# Side-chain swaps in a minibinder against phosphoheptose isomerase

The target was phosphoheptose isomerase from Neisseriaceae.

Target sequence: MTESTSIHQHFADSAQLLNECADLLAEPIVEVAQGILMALMSDGKLLIAGNGAYASLANTLATYMITRLQQERMALAALSLCNNPSVLSVLTNSEPNDLFAKQIHALGKQHDMLCVLSADGQSTNLVNAIKTAHERDMRVLAITGGSGGEVASLLRDDDLWLNIPGDHPLRVLEAHQVTIHALCAQIDQLLLDGL

Starting binder sequence: HKKLTKEELNLEMIKVVLKFNVRYVKEKKGDPKASAKLLEKLVEAMRKIIKKDGIDAYNKALEQLYPELDEEERKILEEGIKKLQ

Predicted starting complex, target first:
Amino acid sequence: MTESTSIHQHFADSAQLLNECADLLAEPIVEVAQGILMALMSDGKLLIAGNGAYASLANTLATYMITRLQQERMALAALSLCNNPSVLSVLTNSEPNDLFAKQIHALGKQHDMLCVLSADGQSTNLVNAIKTAHERDMRVLAITGGSGGEVASLLRDDDLWLNIPGDHPLRVLEAHQVTIHALCAQIDQLLLDGL
Amino acid sequence: HKKLTKEELNLEMIKVVLKFNVRYVKEKKGDPKASAKLLEKLVEAMRKIIKKDGIDAYNKALEQLYPELDEEERKILEEGIKKLQ
């Protein structure tokens, strides 16, 4: 009896957060979609980083960019920094704080955009990724929760920020997935304009 | 940079729509039926841009976009312009 009540509350909490996200993020998501497309217009690419479950989300976002969300469309330049197990294994063992920064040194170019995905914006390897991206004249998109943490504090005026207004890490993760879908849908809408 | 004016941002988005649709036609050049359909969609996008943003903004975007395209992409853009009316 009480066990099913807690399951109802899980869904209710997630739904409430998503409703708040709709009010707060709809206009910023349009701006972010435009920013991504302007980077791609300049022959840049989207480099995407995240830890744990956010590594899977980074791979998912790169997949949607390269292939499609729903409708067939042109390929869009994106690369997950979380999709090479050999690179991850080596760097996690030897220089874990530079897990993403090292890859950005190798692959990042002016006009590329770094996208970081985080529940709370506190991971050192994401902080170092942002610093490295900025040194290479890349713009940054951060998608965070809570206060946005140190990640948010590093963002410049020309960087982009989507902050999910929640403190529960798993509810924030659930809202990240919806945010990624909404972002990719907006990118496709801007490119296809009612095909 | 977030200091683009509304007009400047709109111009950049017109160029994005045109450039990526031209490149999509080029991507499908090995399939003449698909590329022809995509060329029709490029022309439709051009019509919507002119209706929404006006002919002056459309022409300015074309002028700025043209140097960024390769020879094949320019031919696709020119073909779309010819079909526009």

All structures and effects on binding were computed, and none was measured.

1. The first round applied Y24W/K28F to the binder's first helix, where Y24 lay against target R73 and M74, and K28 formed a salt bridge with target E72. Predicted binding was stronger, and this design became the running best. W24 spread across target E72, R73, M74 and L192, whereas F28 found no lasting partner. The broader indole ring plausibly outweighed the lost salt bridge, although neither swap was tested alone.

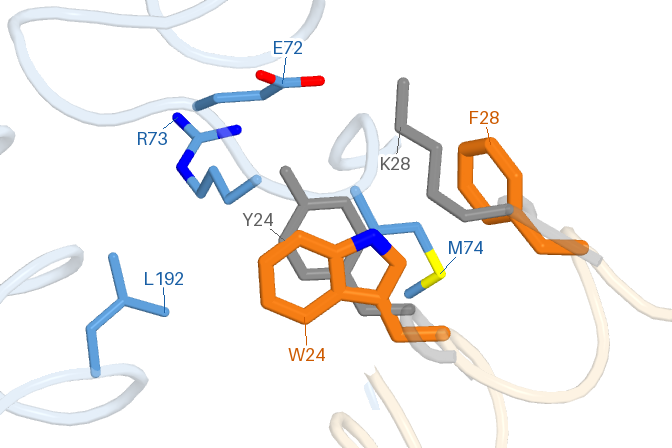
Y24W/K28F beside target E72, R73, M74 and L192, with old side chains in gray, new ones in orange and target residues in blue. In every panel, a dashed line is a polar contact in that particular model; the text follows the consensus of the predictions, so the two can differ.

2. H1L/K19E altered two binder residues that hydrogen-bonded to the target: H1, which met target R139 and D158, and K19, which bonded to the backbone of target M41. The pair was predicted to diminish binding sharply and was dropped. L1 touched target M38 and R139, but E19 only grazed M41. Losing both hydrogen bonds was a likely cost, and glutamate may also have been unwelcome near the acidic target D43.

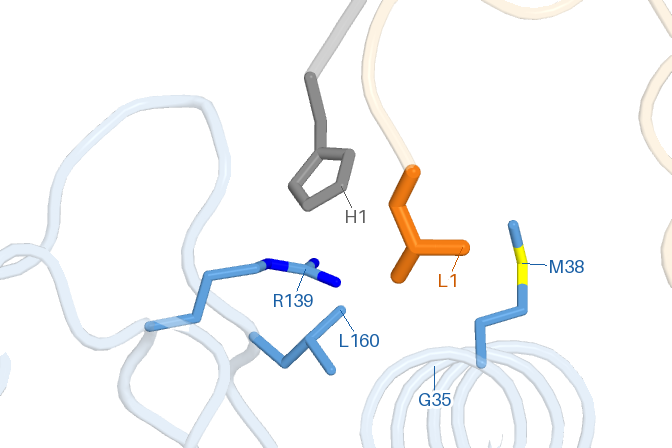
H1L near target M38, R139 and L160, with the old binder laid onto the new pose.

3. Next came M13I/V16R/K48Q. Binder M13 had rested on target Q34 and L190, and V16 on target L37, M38 and M41, while K48 in the second helix had no regular partner. The variant was predicted to bind far more weakly and was discarded. It could not be placed reliably on the target, so its contacts were unknown. One plausible cause was forcing a long, charged arginine into a nonpolar patch that had held a small valine.

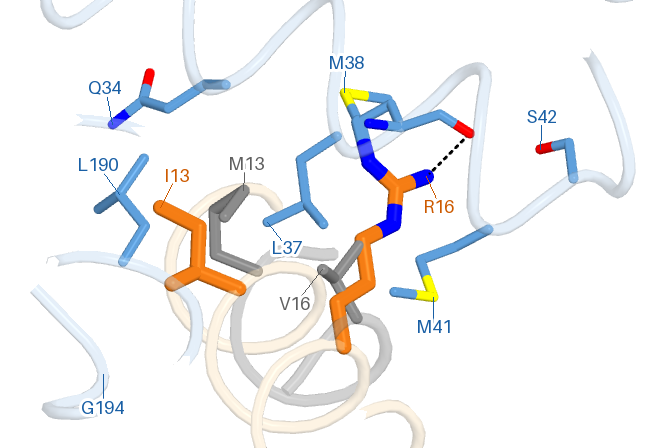
V16R and M13I with target Q34, L37, M38, M41 and L190.

4. In R23Q/K48M, the binder exchanged R23, which paired with target D43 and leaned on M74, along with the unengaged K48. Predicted binding was much weaker, leaving the running best unchanged. Q23 still touched target M74, and M48 brushed target D193. Neutral glutamine cannot form a salt bridge, so the missing charge pair with D43 was the likeliest explanation.

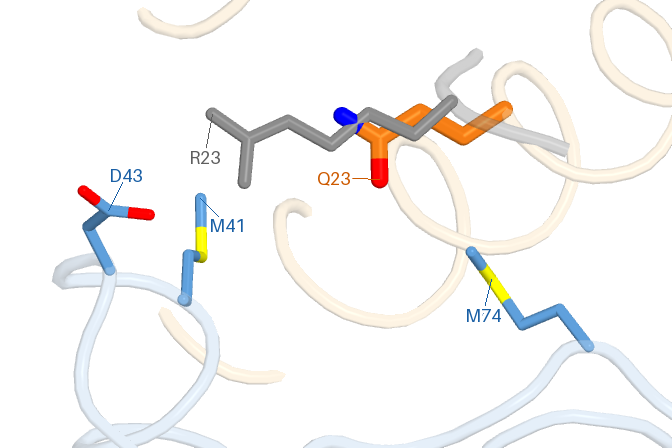
R23Q alongside target M41, D43 and M74.

5. L4P/V16N changed L4, which reached target M38 from the binder's N-terminal loop, and V16, seated among target L37, M38 and M41. A large loss of binding was predicted, and neither swap was kept. No dependable model of the complex emerged. As in round 3, a polar group at position 16 may have been costly to bury, though the proline could also have contributed.

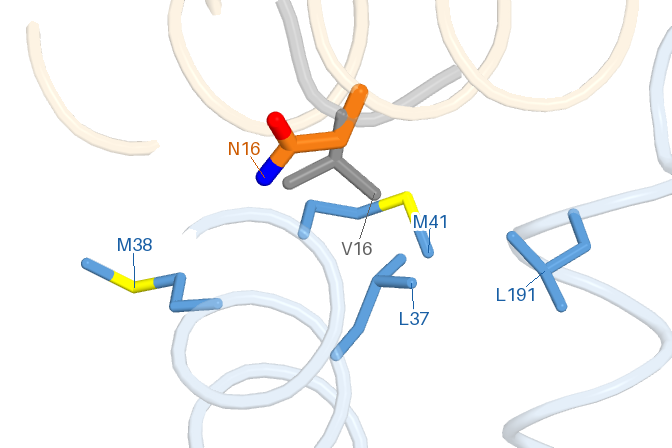
V16N among target L37, M38, M41 and L191.

6. W24K/D70S replaced the binder tryptophan covering target E72, R73, M74 and L192, plus a loop aspartate that made no stable contact. This design was predicted to bind much more weakly and was set aside. K24 merely skimmed target M74, S70 stayed off the interface, and binder F20 lost touch with target L76. A flexible lysine probably could not replace the ring's flat surface, and its charge may have been disfavored near target R73.

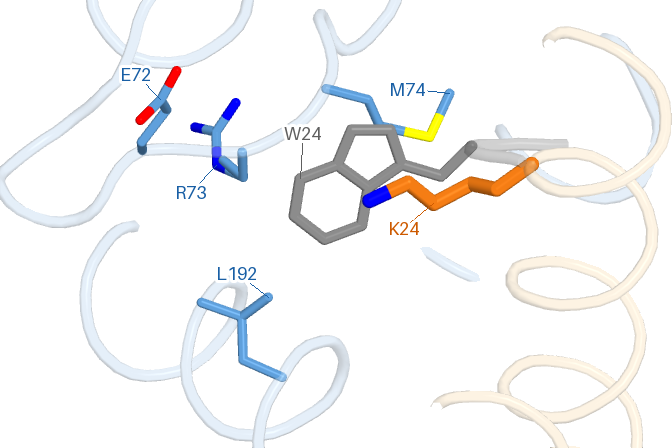
W24K facing target E72, R73, M74 and L192.

7. The swaps in this round were L4N/A45V/K52E. Binder L4 had contacted target M38; in the second helix, A45 had no consistent partner and K52 lightly touched target G194. Predicted binding was weaker, so the running best stood. Neither N4 nor E52 held a contact, and V45 only just reached target L192. Losing the leucine's nonpolar contact may have mattered, and new hydrogen bonds from binder N21 and K41 to the target backbone evidently did not compensate.

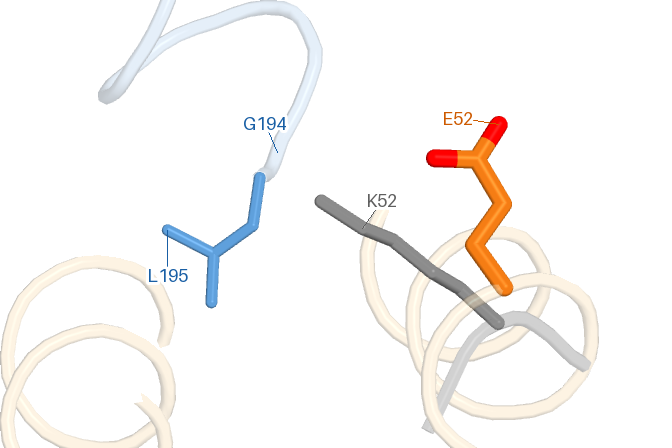
K52E with target G194 and L195.

8. H1E/M13Q/K19Y altered binder H1, next to target R139 and D158; M13, against target Q34 and L190; and K19, bonded to the backbone of target M41. The combination was predicted to diminish binding and was not retained. Q13 hydrogen-bonded to target Q34 and the L190 backbone, but Y19 touched M41 without bonding to it, and E1 sat near the like-charged target D157. The binder also shifted, and its R23 lost the salt bridge to target D43. These penalties apparently exceeded the value of the new bonds.

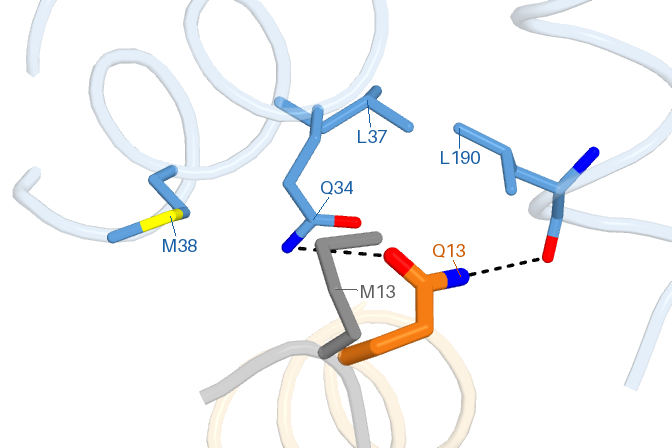
M13Q beside target Q34, L37, M38 and L190.

9. Before the swaps M13N/V17Y/A45N, binder M13 touched target Q34 and L190, V17 lay against target L195, and A45 was unengaged. Predicted binding became far weaker, and the variant was abandoned. Its placement was too uncertain for contacts to explain the result. A bulky tyrosine might have crowded the target's C-terminus, or a short, polar asparagine might have served poorly in place of methionine.

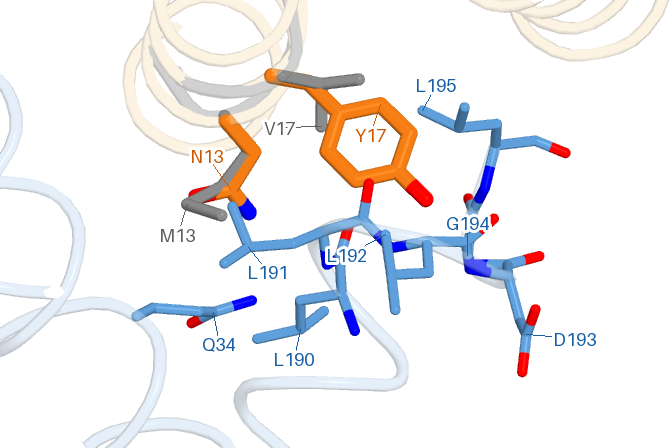
V17Y and M13N near target Q34, L190 and L195, with the variant laid onto the earlier design's pose.

10. L4F/W24Y/K52T changed binder L4, on target M38; W24, across target E72, R73, M74 and L192; and K52, at the edge of target G194. The design was predicted to bind far more weakly than the running best, which was kept. F4 preserved the M38 contact and T52 brushed target L195, but Y24 reached only R73 and M74. That smaller footprint supported the inference from round 1 that tryptophan suited this site, without isolating its effect.

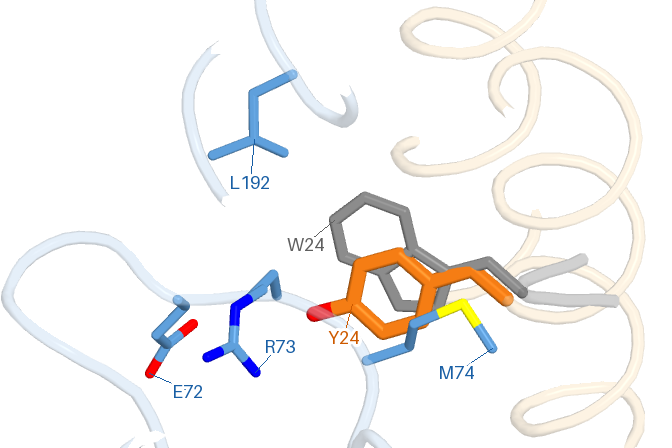
W24Y with target E72, R73, M74 and L192.

11. L9H/K48G exchanged binder L9, which contacted target Q34 and M38, and K48, which had no settled partner. Binding was predicted to be weaker, and both swaps were dropped. H9 kept the same neighbors and G48 made no lasting contact, so the contacts offered little explanation. Histidine is less hydrophobic than leucine, and glycine tends to destabilize helices; either could have counted.

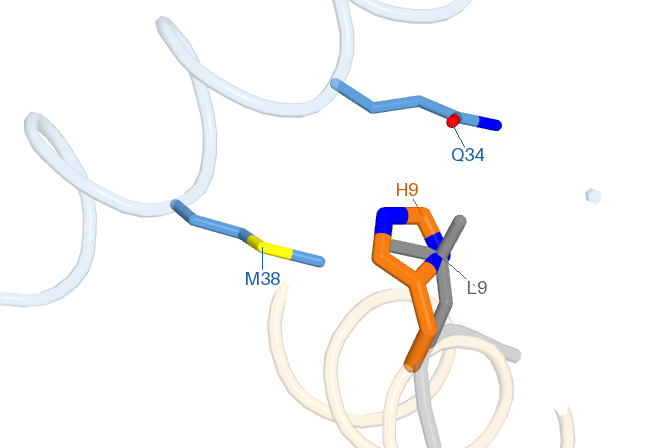
L9H next to target Q34 and M38.

12. L4Y/M13I/F20L involved binder F20, nestled among target M41, M74, L76 and L191, together with L4 on target M38 and M13 on target Q34 and L190. The swaps were predicted to diminish binding greatly and went no further. Y4 still met M38, and I13 met Q34 and target L195, but L20 retained only L191. Leucine probably underfilled the hydrophobic site that the phenyl ring had spanned.

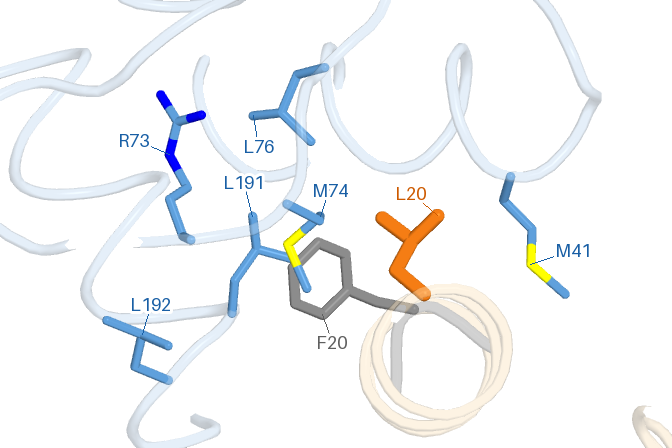
F20L amid target M41, M74, L76 and L191.

13. L4F/M13I/E27L again changed binder L4 and M13, the partners of target M38, Q34 and L190, now with E27, which grazed target M74. Much weaker binding was predicted, and the running best stayed. F4 kept M38, I13 traded L190 for M38, and L27 settled against M74, while binder H1 lost its backbone bond to target D158. These modest changes did not readily explain so large a drop, although every design containing I13 or F4 fared poorly.

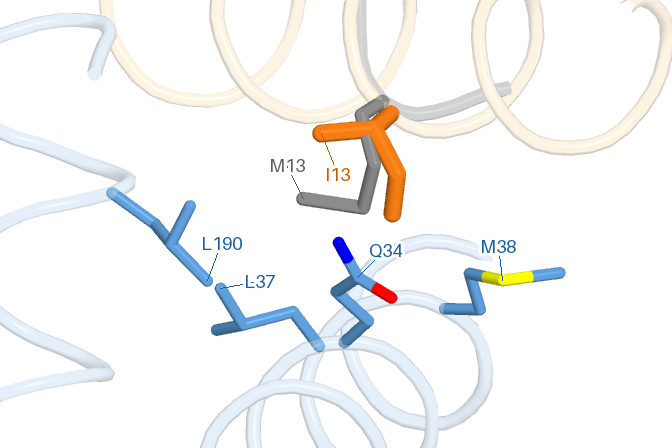
M13I with target Q34, L37, M38 and L190.

14. F20Y/N21H/E27N lay entirely in the binder's first helix. F20 had occupied the site lined by target M41, M74, L76 and L191, while N21 and E27 made glancing contact with L191 and M74, respectively. The variant was predicted to bind more tightly and became the running best. Y20 kept the ring's contacts and added a hydrogen bond to the target M74 backbone, H21 bonded to the target L191 backbone, and N27 remained peripheral. Adding polar anchors while preserving aromatic packing probably drove the gain, even though binder H1 lost contacts and W24 no longer reached target L192. No single swap could be credited.

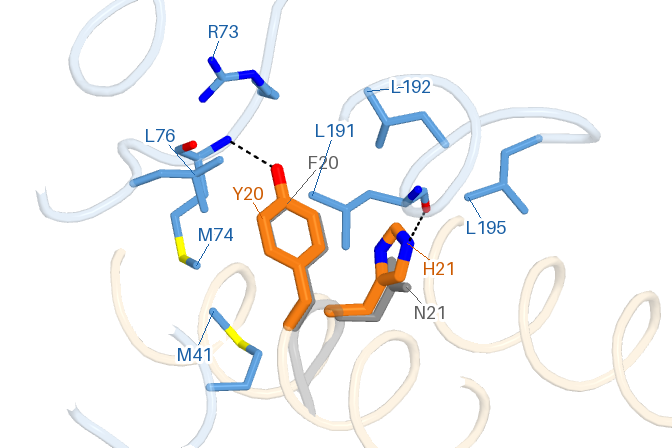
F20Y and N21H with target M41, M74, L76 and L191.

15. Y20L/W24Y replaced binder Y20, which filled the hydrophobic site and bonded to target M74, and W24, which covered target E72, R73 and M74. Predicted binding was far weaker, so the round 14 design was retained. L20 made only faint contact with target L37, M74 and L191, and Y24 touched just M74. Shrinking both side chains presumably gave up too much buried surface, as well as the hydrogen bond.

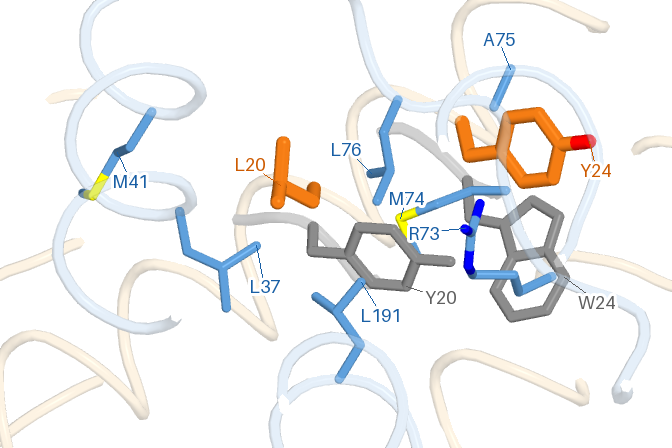
Y20L/W24Y near target L37, M41, R73, M74, L76 and L191.

16. L9S/Y20L removed the binder leucine lying on target M38 and the tyrosine held among target M41, M74, L76 and L191. This pair was predicted to diminish binding steeply and was rejected. S9 had no persistent contact, and L20 reached only M74. Leucine again seemed a poor substitute for a ring at position 20, as in rounds 12 and 15, although the contact lost at position 9 may have added to the cost.

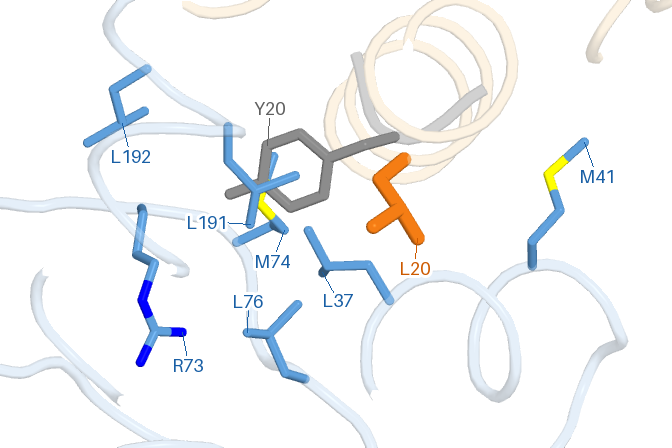
Y20L surrounded by target M41, M74, L76 and L191.

17. L4F/L9E/R23H changed binder L4, by now only skimming target M38; L9, which rested on M38; and R23, which paired with target D43 and touched M74. The design was predicted to bind much more weakly and was not adopted. F4 and E9 scarcely reached M38, and H23 kept M74 but lost the salt bridge. Histidine is shorter than arginine and mostly uncharged, which suggested the same cause as in round 4, perhaps compounded by a charged glutamate beside the nonpolar M38.

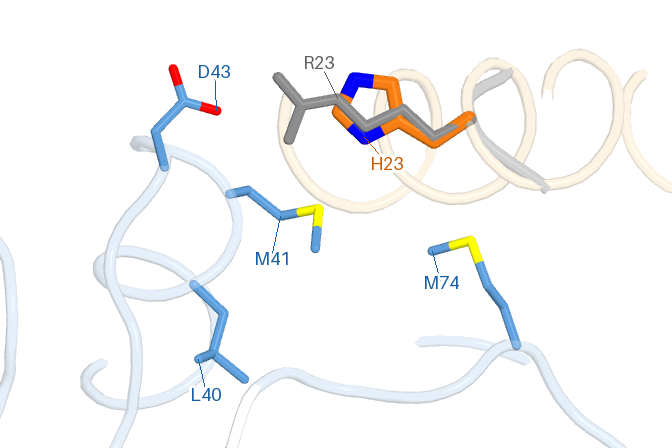
R23H beside target L40, M41, D43 and M74.

The best design overall came from round 14 and carried F20Y/N21H/Y24W/E27N/K28F. It was predicted to bind far more tightly than the starting binder, and its interface was modelled with confidence.

Final binder sequence: HKKLTKEELNLEMIKVVLKYHVRWVKNFKGDPKASAKLLEKLVEAMRKIIKKDGIDAYNKALEQLYPELDEEERKILEEGIKKLQ

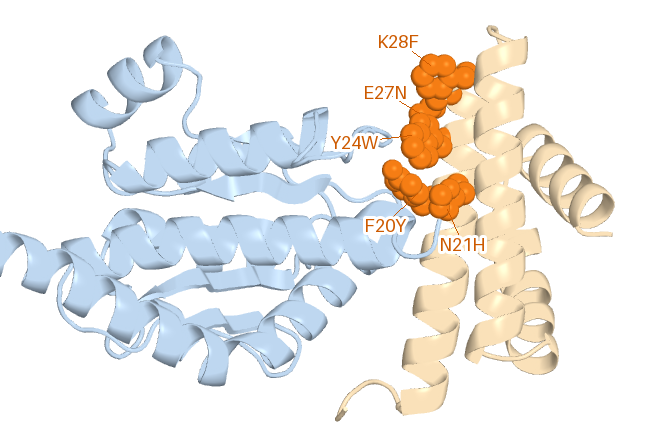
The whole final complex, with the target in pale blue, the binder in pale orange and side chains that differ from the start as orange spheres.

The predictions favored a binder whose first helix laid nonpolar side chains along target M38, M41 and M74. At the center, they favored a small hydrophobic residue at binder position 16, an aromatic ring at 20 and the broad ring of tryptophan at 24. Binder L9 and M13 extended this face toward target M38 and Q34. The preferred polar contacts were a salt bridge from binder R23 to target D43, and hydrogen bonds from binder K19, Y20 and H21 to the backbones of target M41, M74 and L191, respectively.

Because swaps always came in groups, each preference remained an inference. On that basis, the changes to avoid in the binder were polar or charged residues at 9 and 16, isoleucine or an amide at 13, loss of the lysine at 19, leucine at 20, loss of the positive charge at 23, and smaller side chains at 24. New hydrogen bonds accompanied stronger predicted binding when the central packing and the salt bridge to target D43 were preserved, but did not guarantee it.